Designing a minibinder against a BMC domain-containing protein

A tyrosine stands out among the small residues of one strand in this target, a BMC domain-containing protein from Acidimicrobiia. The site around it takes in neighbouring strands, loops and helices, and the binder is an 80-residue design with three helices. All structures and changes in binding described here come from computation, not experiment.

Target sequence: MANPAVGLLEFSSIARGIVSGDAMVKRAPVASAYAGTVHPGKYLVLVAGDTASVEEAMAAGREVGAGMVLDAVFLADIHPDVVTAMLNEAPTRPESGEALGVVETSTTSAVIDAADAGVKAADVAVGQLRLSDGLGGKGYVLFSGVVADVEAAVDAAVVRAGSQLVESAVIASLHEEIADNLWTAARFLERIHTHEVGA

Starting binder: HYTKEEKYLFTLYGLIAAFIKQQFRNGLITKEEAFKQFEKQLERMKENATPEQRKVLEKHRDELKERFKKIIEKEEKRQQ

Modelled complex:
């Protein structure tokens, strides 16, 4: 049995998102459905379960959402490590000398898509996965492992992020001081990456 | 150690728990509302489950509730 299918629709309109979410849960018997606002002023509708039901729900949501759908993601077989990362934020920091990959996206949908692609492409750990948590609606994912695997994961993630990619980077050997900072001061992680990657 | 059916259930749980936790973290819902929403999600899972999935859900229902409780309590402590 595959892992659950998951669909997420991201709406630029709260009103349209509510109507679309209603249509989605009425269209098919999805095992899980969750809806709510996210900063800044976006509306998300998540559906999960068997592939056929999620596909039907996503179709209904796209039809009703029309031009108000900012982004979407559909994963027929979501990797459990992505879900674990969403729950824990920083479950494991990289070991000394490991590579770190960073993929930053403009939407919540794109970062989930990118994280799933990366972890499926190579033997990497998902270190952090952040969704709209004071990020102006952006997301980012951290991959760790040996440099070749991290490079492969980032490459796959960048392809899936597509037009929603903000920036990506690979640090071949993460400095211990920055590794400590990433796992103890998560709120400042975006600023550290901006200076490290942008410089 | 988990069967394929159990891994499926815990992955589904994780998705829902992560999104409810995010809402709680962002101050959009209270702790009490987070627990209420989680209970509603368990009922939806049950209503739309196959007989085998329902059996697995009932076997692990209390464990899932306890895991979610710990997640919300950890997040509550972080916000101090």
């Amino acid at each position: 049995m595959a892992n659950p299918a998951v669909g997420l629709l991201e709406f630029s309109s709260i009103a349209r998102g509510i109507v679309s979410g209603d249509a989605m849960v009425k269209r098919a018997p999805v095992a899980s459905a969750y809806a709510g606002t996210v900063h800044p002023g976006k509306y998300l509708v998540l559906v999960a379960g068997d592939t056929a039901s999620v596909e039907e729900a996503m179709a209904a949501g796209r039809e009703v959402g029309a031009g108000m759908v900012l982004d979407a993601v559909f994963l027929a077989d979501i990797h459990p490590d992505v879900v674990t990362a969403m729950l824990n934020e920083a479950p494991t920091r990289p070991e000394s000398g490991e590579a770190l990959g960073v993929v930053e996206t403009s939407t919540t949908s794109a970062v989930i898509d990118a994280a799933d692609a990366g972890v499926k492409a190579a033997d990497v750990a998902v270190g952090q996965l952040r969704l709209s948590d004071g990020l102006g609606g952006k997301g980012y994912v951290l991959f760790s492992g040996v440099v070749a695997d991290v490079e492969a994961a980032v490459d796959a993630a960048v392809v899936r992020a597509g037009s929603q990619l903000v920036e990506s980077a690979v640090i071949a050997s993460l400095h211990e001081e920055i590794a400590d900072n990433l796992w103890t001061a998560a709120r400042f992680l975006e600023r550290i990456h901006t200076h490290e990657v942008g410089a | 150690h988990y069967t394929k059916e159990e891994k499926y259930l815990f992955t589904l749980y994780g998705l829902i728990a992560a999104f409810i936790k995010q809402q709680f973290r962002n101050g959009l819902i209270t702790k009490e509302e987070a627990f209420k929403q989680f209970e509603k999600q368990l009922e939806r899972m049950k209503e739309n489950a196959t007989p085998e999935q329902r059996k697995v859900l009932e076997k692990h229902r209390d464990e899932l509730k306890e895991r979610f409780k710990k997640i919300i309590e950890k997040e509550e402590k972080r916000q101090q």

The binder's first helix runs from target P4 past M86 and L87, while its second follows target residues P29 to Y34. Each trial mutates the running best, initially the starting binder, and is ranked against it by predicted binding.

What happens with K21V+Q37L, in the first and second helices respectively? The design ranks far lower. Valine cannot make the lysine's hydrogen bond to the backbone of target L87, and leucine stays against target Y34 without the glutamine's hydrogen bond. Binder Y8 also loses its backbone bonds to the target. These lost polar links are a plausible cause.

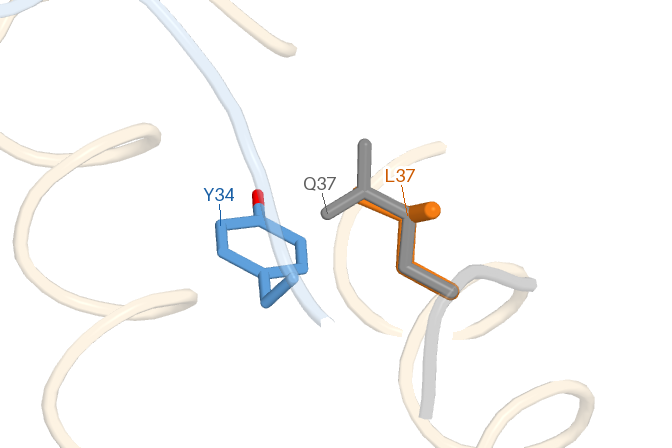
Q37L beside target Y34, with the old side chain gray, the new one orange and target residues blue. Dashes in these pictures mark polar contacts in a single prediction; a bond that most other predictions lack is treated as absent in the text.

How does Y8F+L15V+Q37L fare? It ranks lower. Without a hydroxyl, binder position 8 gives up its hydrogen bonds to the backbone of target G49 and D50. Valine at 15 trades target M86 for L46, and leucine at 37 only grazes target Y34. Both trials containing Q37L lose ground, but neither isolates it.

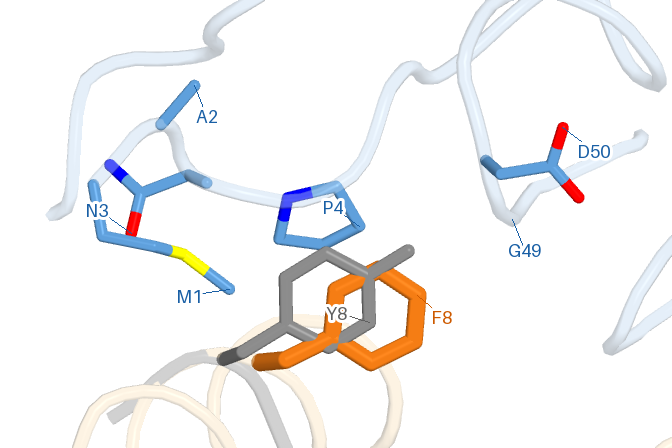
Y8F with target M1, N3, P4, G49 and D50.

Suppose the mutations are I20V+Q23E+R44E: what then? The ranking falls far lower. The shorter valine nearly loses target Y34, and glutamate at 23 bonds to that tyrosine in place of the target T37 backbone. Glutamate at 44 leaves target A31, S32 and A33, perhaps because it is shorter than arginine and offers less hydrocarbon to lay along the strand.

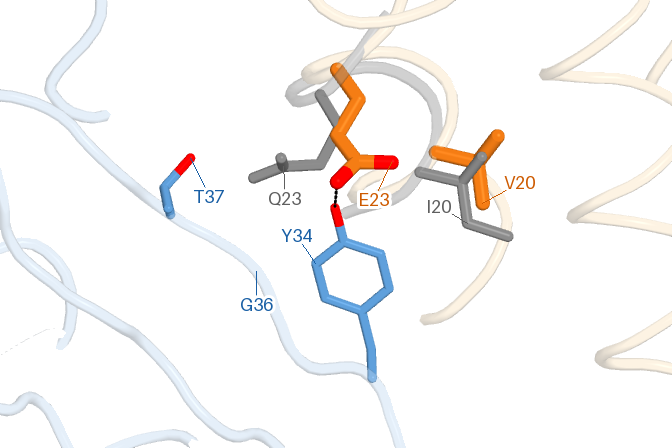
Q23E and I20V with target Y34, G36 and T37.

Where does I20E+Q23L+L28F land? Far lower than the running best. Glutamate at 20 hydrogen-bonds to target Y34, but binder Q37 stops doing so, and leucine at 23 lets go of target Y34 and T37. Phenylalanine in the binder's loop reaches target H39. A charge replacing isoleucine against the ring may be costly, as may the loss at 23.

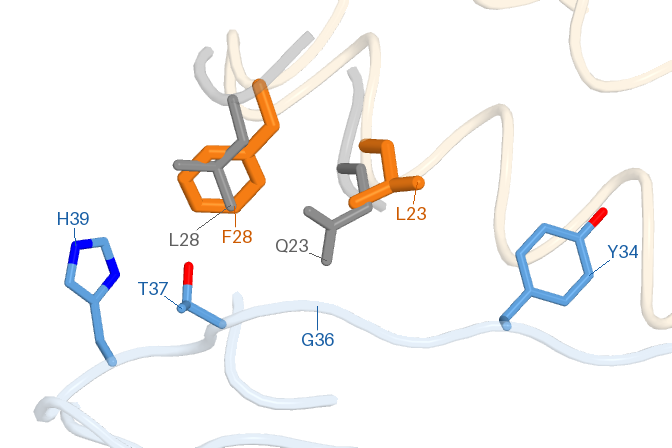
Q23L and L28F with target Y34, G36, T37 and H39.

What about A18L+L28K, in the first helix and the loop after it? This pair ranks far lower. Lysine gains hydrogen bonds to target T37, and leucine meets target M86 and L87 just as alanine does. However, binder L15 loses target V6 and M86, and binder F19 loses target L8. The extra bulk at 18 may prop the helix away from the surface.

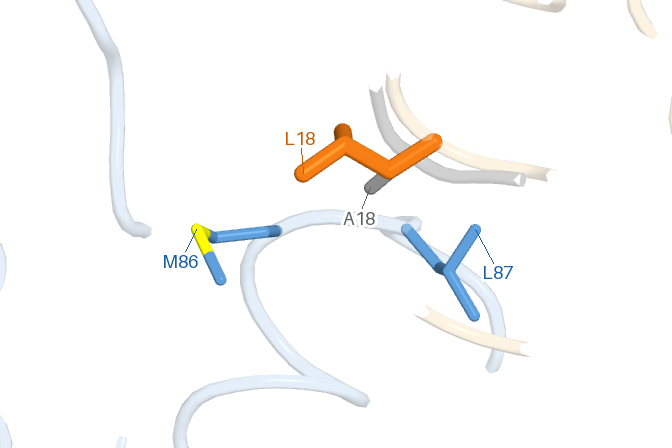
A18L with target M86 and L87.

How does L15F+Q23T, both in the first helix, compare? It ranks about level, so the running best stands. Phenylalanine retains target V6 and M86 while exchanging V83 for L46 and I78. Threonine bonds to target Y34 instead of the T37 backbone. The hydrophobic patch appears to accept a ring, though the two effects could be cancelling.

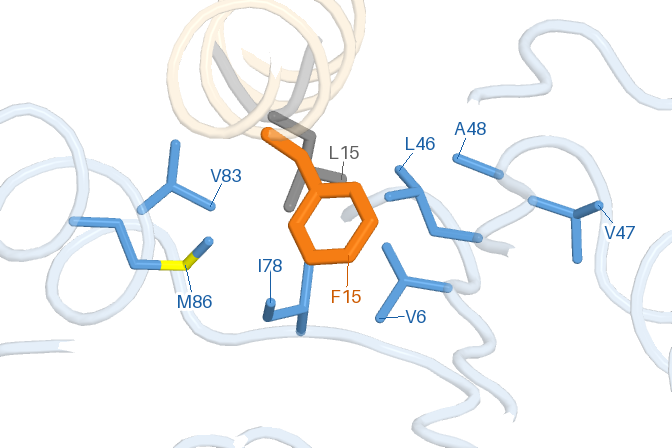
L15F with target V6, L46, I78, V83 and M86.

What follows from A18V+M45F? The result ranks lower. Valine still touches target M86 and L87, but binder L15 and F19 both lose M86, again suggesting crowding at 18. In the second helix, position 45 loses its backbone-to-backbone hydrogen bond with target A31, which could also contribute.

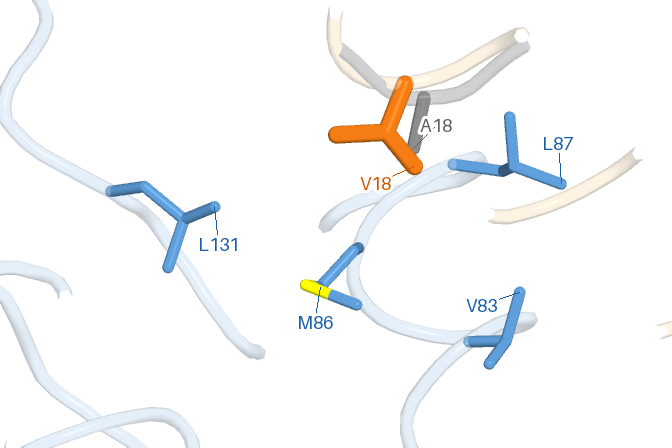
A18V with target V83, M86, L87 and L131.

And Y8V+L12W, a helical turn apart? It ranks far lower. Tryptophan spreads from target P4 and A48 to M1, A31 and G49, and bonds to the A2 backbone. Valine cannot replace the tyrosine's bonds to target G49 and D50, while binder L15, I16 and I20 lose target M86, S32 and Y34 respectively. The large ring may disturb the seating of the whole helix.

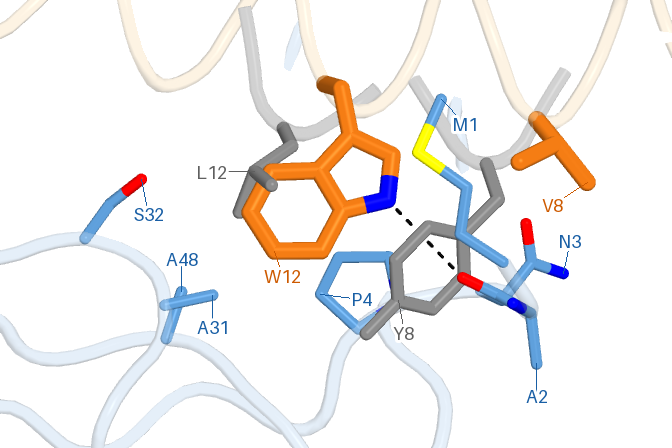
L12W and Y8V with target M1, A2, N3, P4, A31 and A48.

What do K4E+T11Q, early in the first helix, do? They rank higher and are carried forward as the running best. Position 4 loosens its contact with target M1, while glutamine at 11 keeps target P4 and extends to P80 and V83. Binder I71 also meets target L87. The longer reach at 11 is a likely explanation, although it is not tested alone.

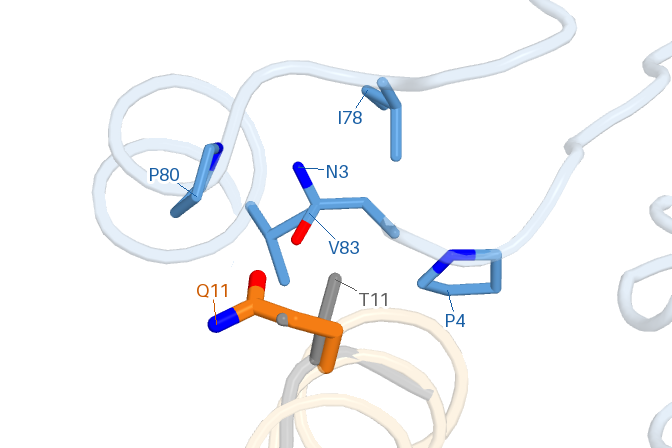
T11Q with target P4, P80 and V83.

How does R44S fare by itself? It ranks lower. Arginine lies along target A31, S32 and A33, whereas serine only brushes A31. Farther off, binder R25 loses a salt bridge to target E89. This single mutation suggests that position 44 needs enough length to cover the strand.

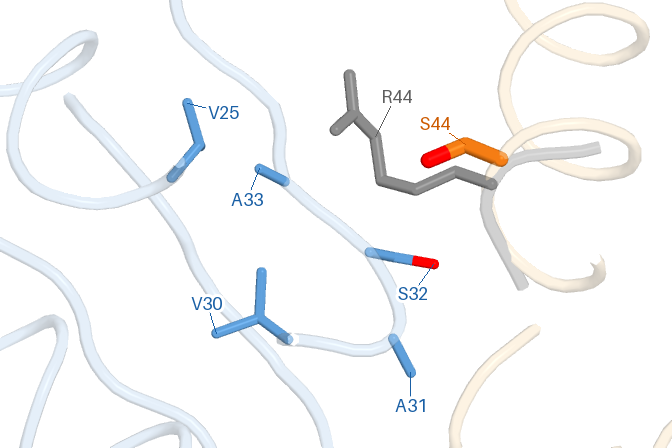
R44S with target A31, S32 and A33.

What is the effect of Q22R, late in the first helix? It ranks higher and becomes the running best. Glutamine bonds to the backbone of target L131. Arginine rests against that residue, bonds to the target M86 backbone and forms salt bridges with target E89 and D133. The gain belongs to this mutation, probably because a long, positive side chain suits the acidic loops.

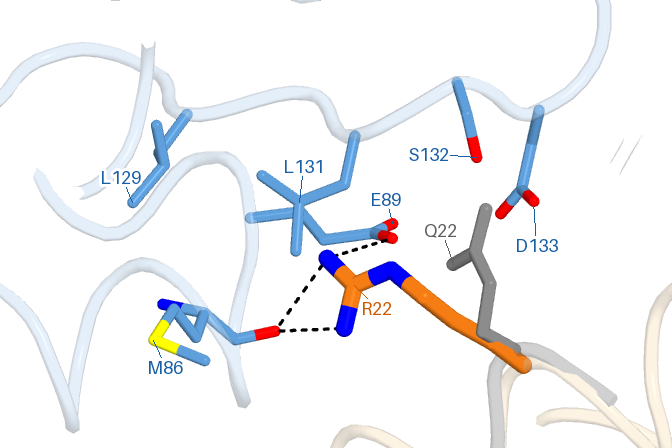
Q22R with target M86, E89, L131 and D133.

Where does L12V+R78Y, in the first and third helices, rank? Lower than the running best. Valine retains target P4 but falls short of A31 and A48. Tyrosine gives up a salt bridge to target E190 for contacts with R191 and T194, and binder R22 loses its bond to target M86. Either reduced hydrophobic cover or the lost polar links could be responsible.

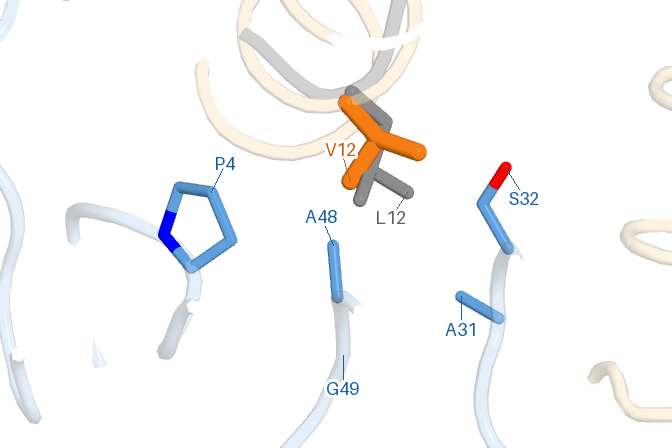
L12V with target P4, A31 and A48.

What comes of G14K+Q41N+R44M? The design ranks higher, and all three mutations are kept. Glycine makes little contact, whereas lysine lies across target V83 and L87 and hydrogen-bonds to T84. Asparagine preserves the bond to the target A33 backbone. Methionine drops target V30 and A31 but keeps S32 and A33 and reaches V25, suggesting that 44 can do without a positive charge. The credit cannot be divided among them.

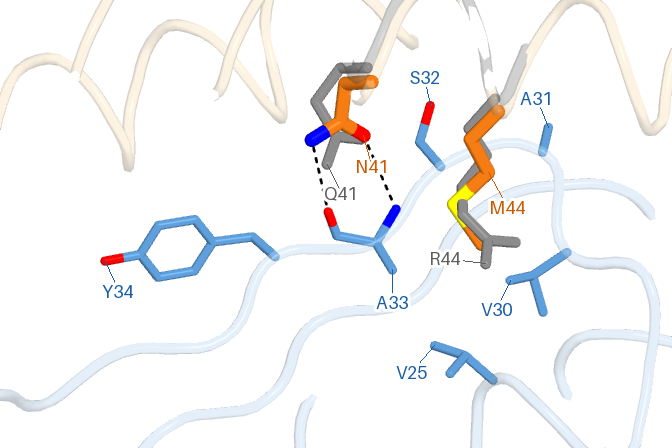
R44M and Q41N with target V25, V30, A31, S32, A33 and Y34.

How about M45Y+R78V, in the second and third helices? The ranking is essentially unchanged, and neither is adopted. Tyrosine keeps the bond to target A31, which uses only backbone atoms, so a ring at 45 need not break it. Position 78 now only skims target L189, before and after mutation.

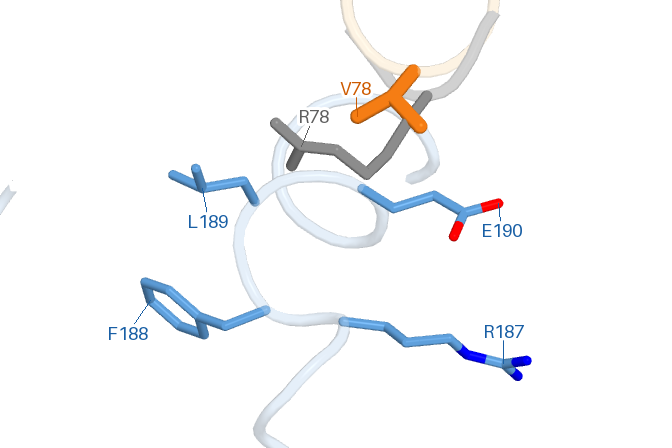
R78V with target R187, F188, L189 and E190.

What happens with L15I+A18V+R22Q? It ranks lower. Returning to glutamine removes the salt bridges to target E89 and D133, undoing an isolated gain. Isoleucine exchanges target V6 and M86 for L46. Valine at 18 keeps the alanine's partners, but binder F19 again loses target M86, and binder K14 and K21 lose polar links.

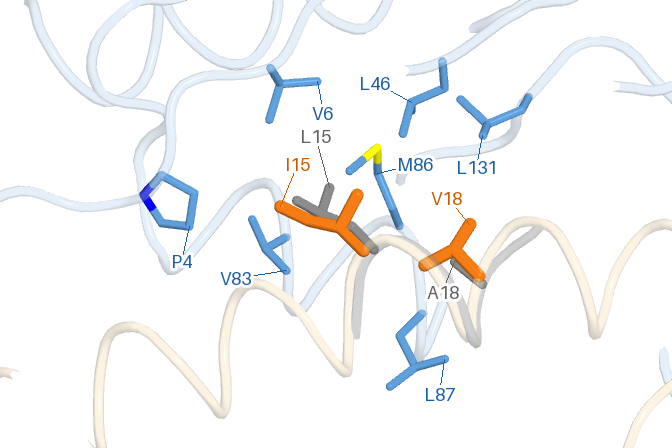
L15I and A18V with target V6, L46, V83, M86 and L87.

How does L15I+E47K compare? The two designs rank about the same, and the running best stays. Isoleucine makes the same exchange as before, binder K14 loses its bond to target T84, and position 47 stays off the interface. Since L15I seems tolerated, the previous drop probably comes from R22Q, A18V or both.

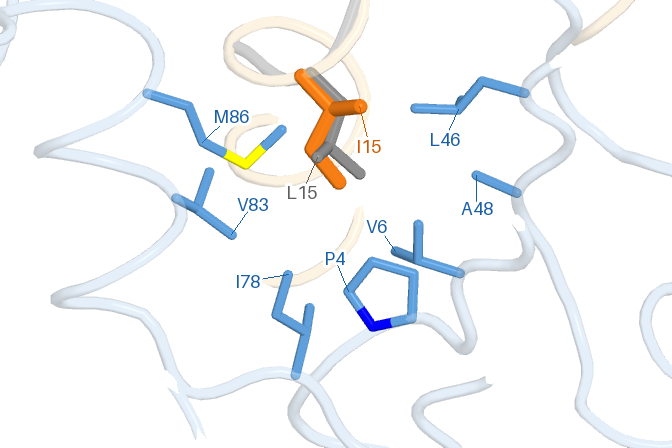
L15I with target V6, L46, V83 and M86.

What does L15F+N48D give? A design that ranks far lower. Phenylalanine keeps target V6 and M86, trading V83 for L46 and A48. Aspartate touches target A31 but loses P29 and the hydrogen bond to the V30 backbone. L15F ranks level in an earlier pairing, so suspicion falls on N48D: unlike asparagine, aspartate has no amide to donate to a backbone carbonyl.

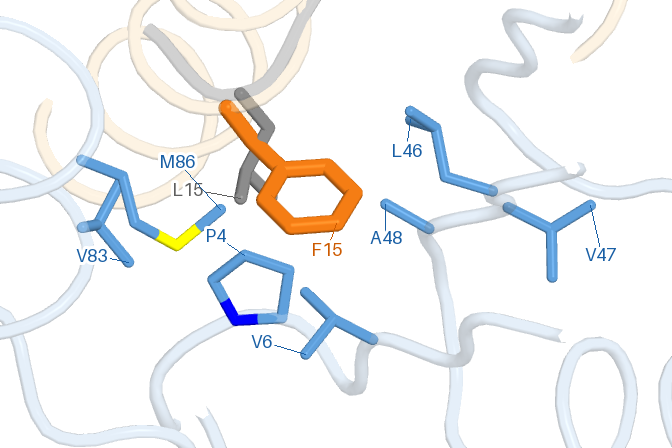
L15F with target V6, L46, A48, V83 and M86.

The overall best carries K4E+T11Q+G14K+Q22R+Q41N+R44M. It ranks far higher than the start in predicted binding, and its interface is modelled with confidence.

Final binder: HYTEEEKYLFQLYKLIAAFIKRQFRNGLITKEEAFKQFEKNLEMMKENATPEQRKVLEKHRDELKERFKKIIEKEEKRQQ

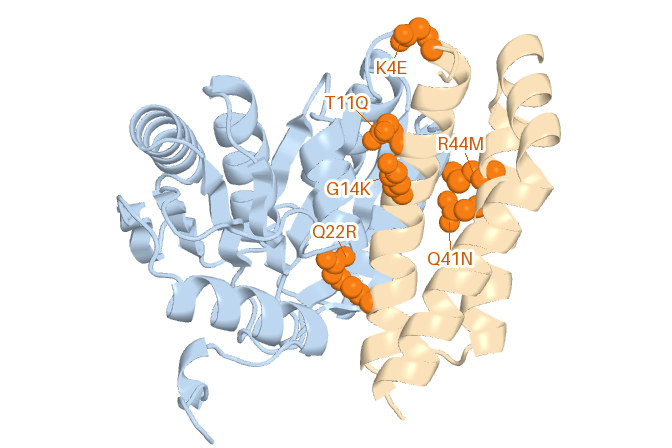
The final complex, with the target pale blue, the binder pale orange and side chains that differ from the start as orange spheres.

For this target, the predictions favor a first helix with a closely fitted hydrophobic face. Binder L12 covers target P4, A31 and A48, L15 meets target V6, V83 and M86, and F19 and I20 flank target Y34. Position 15 appears to accept isoleucine or phenylalanine too, while 18 seems best left as alanine. At the edge, the longer Q11 and K14 reach target V83 and its neighbours.

The predictions also favor polar groups that find the target's backbone: binder Y8 at target G49 and D50, K21 at L87, an amide at 41 beside A33, and N48 at V30. The clearest single-mutation lessons are arginine at binder 22, facing target E89 and D133, and a long side chain at binder 44, such as methionine or arginine, rather than serine.

Changes to avoid, on the weaker evidence of combined mutations, are added bulk at binder 18, valine or tryptophan at 12, loss of the tyrosine at 8, leucine in place of the polar residues at 23 and 37, and acidic side chains at 20, 44 or 48.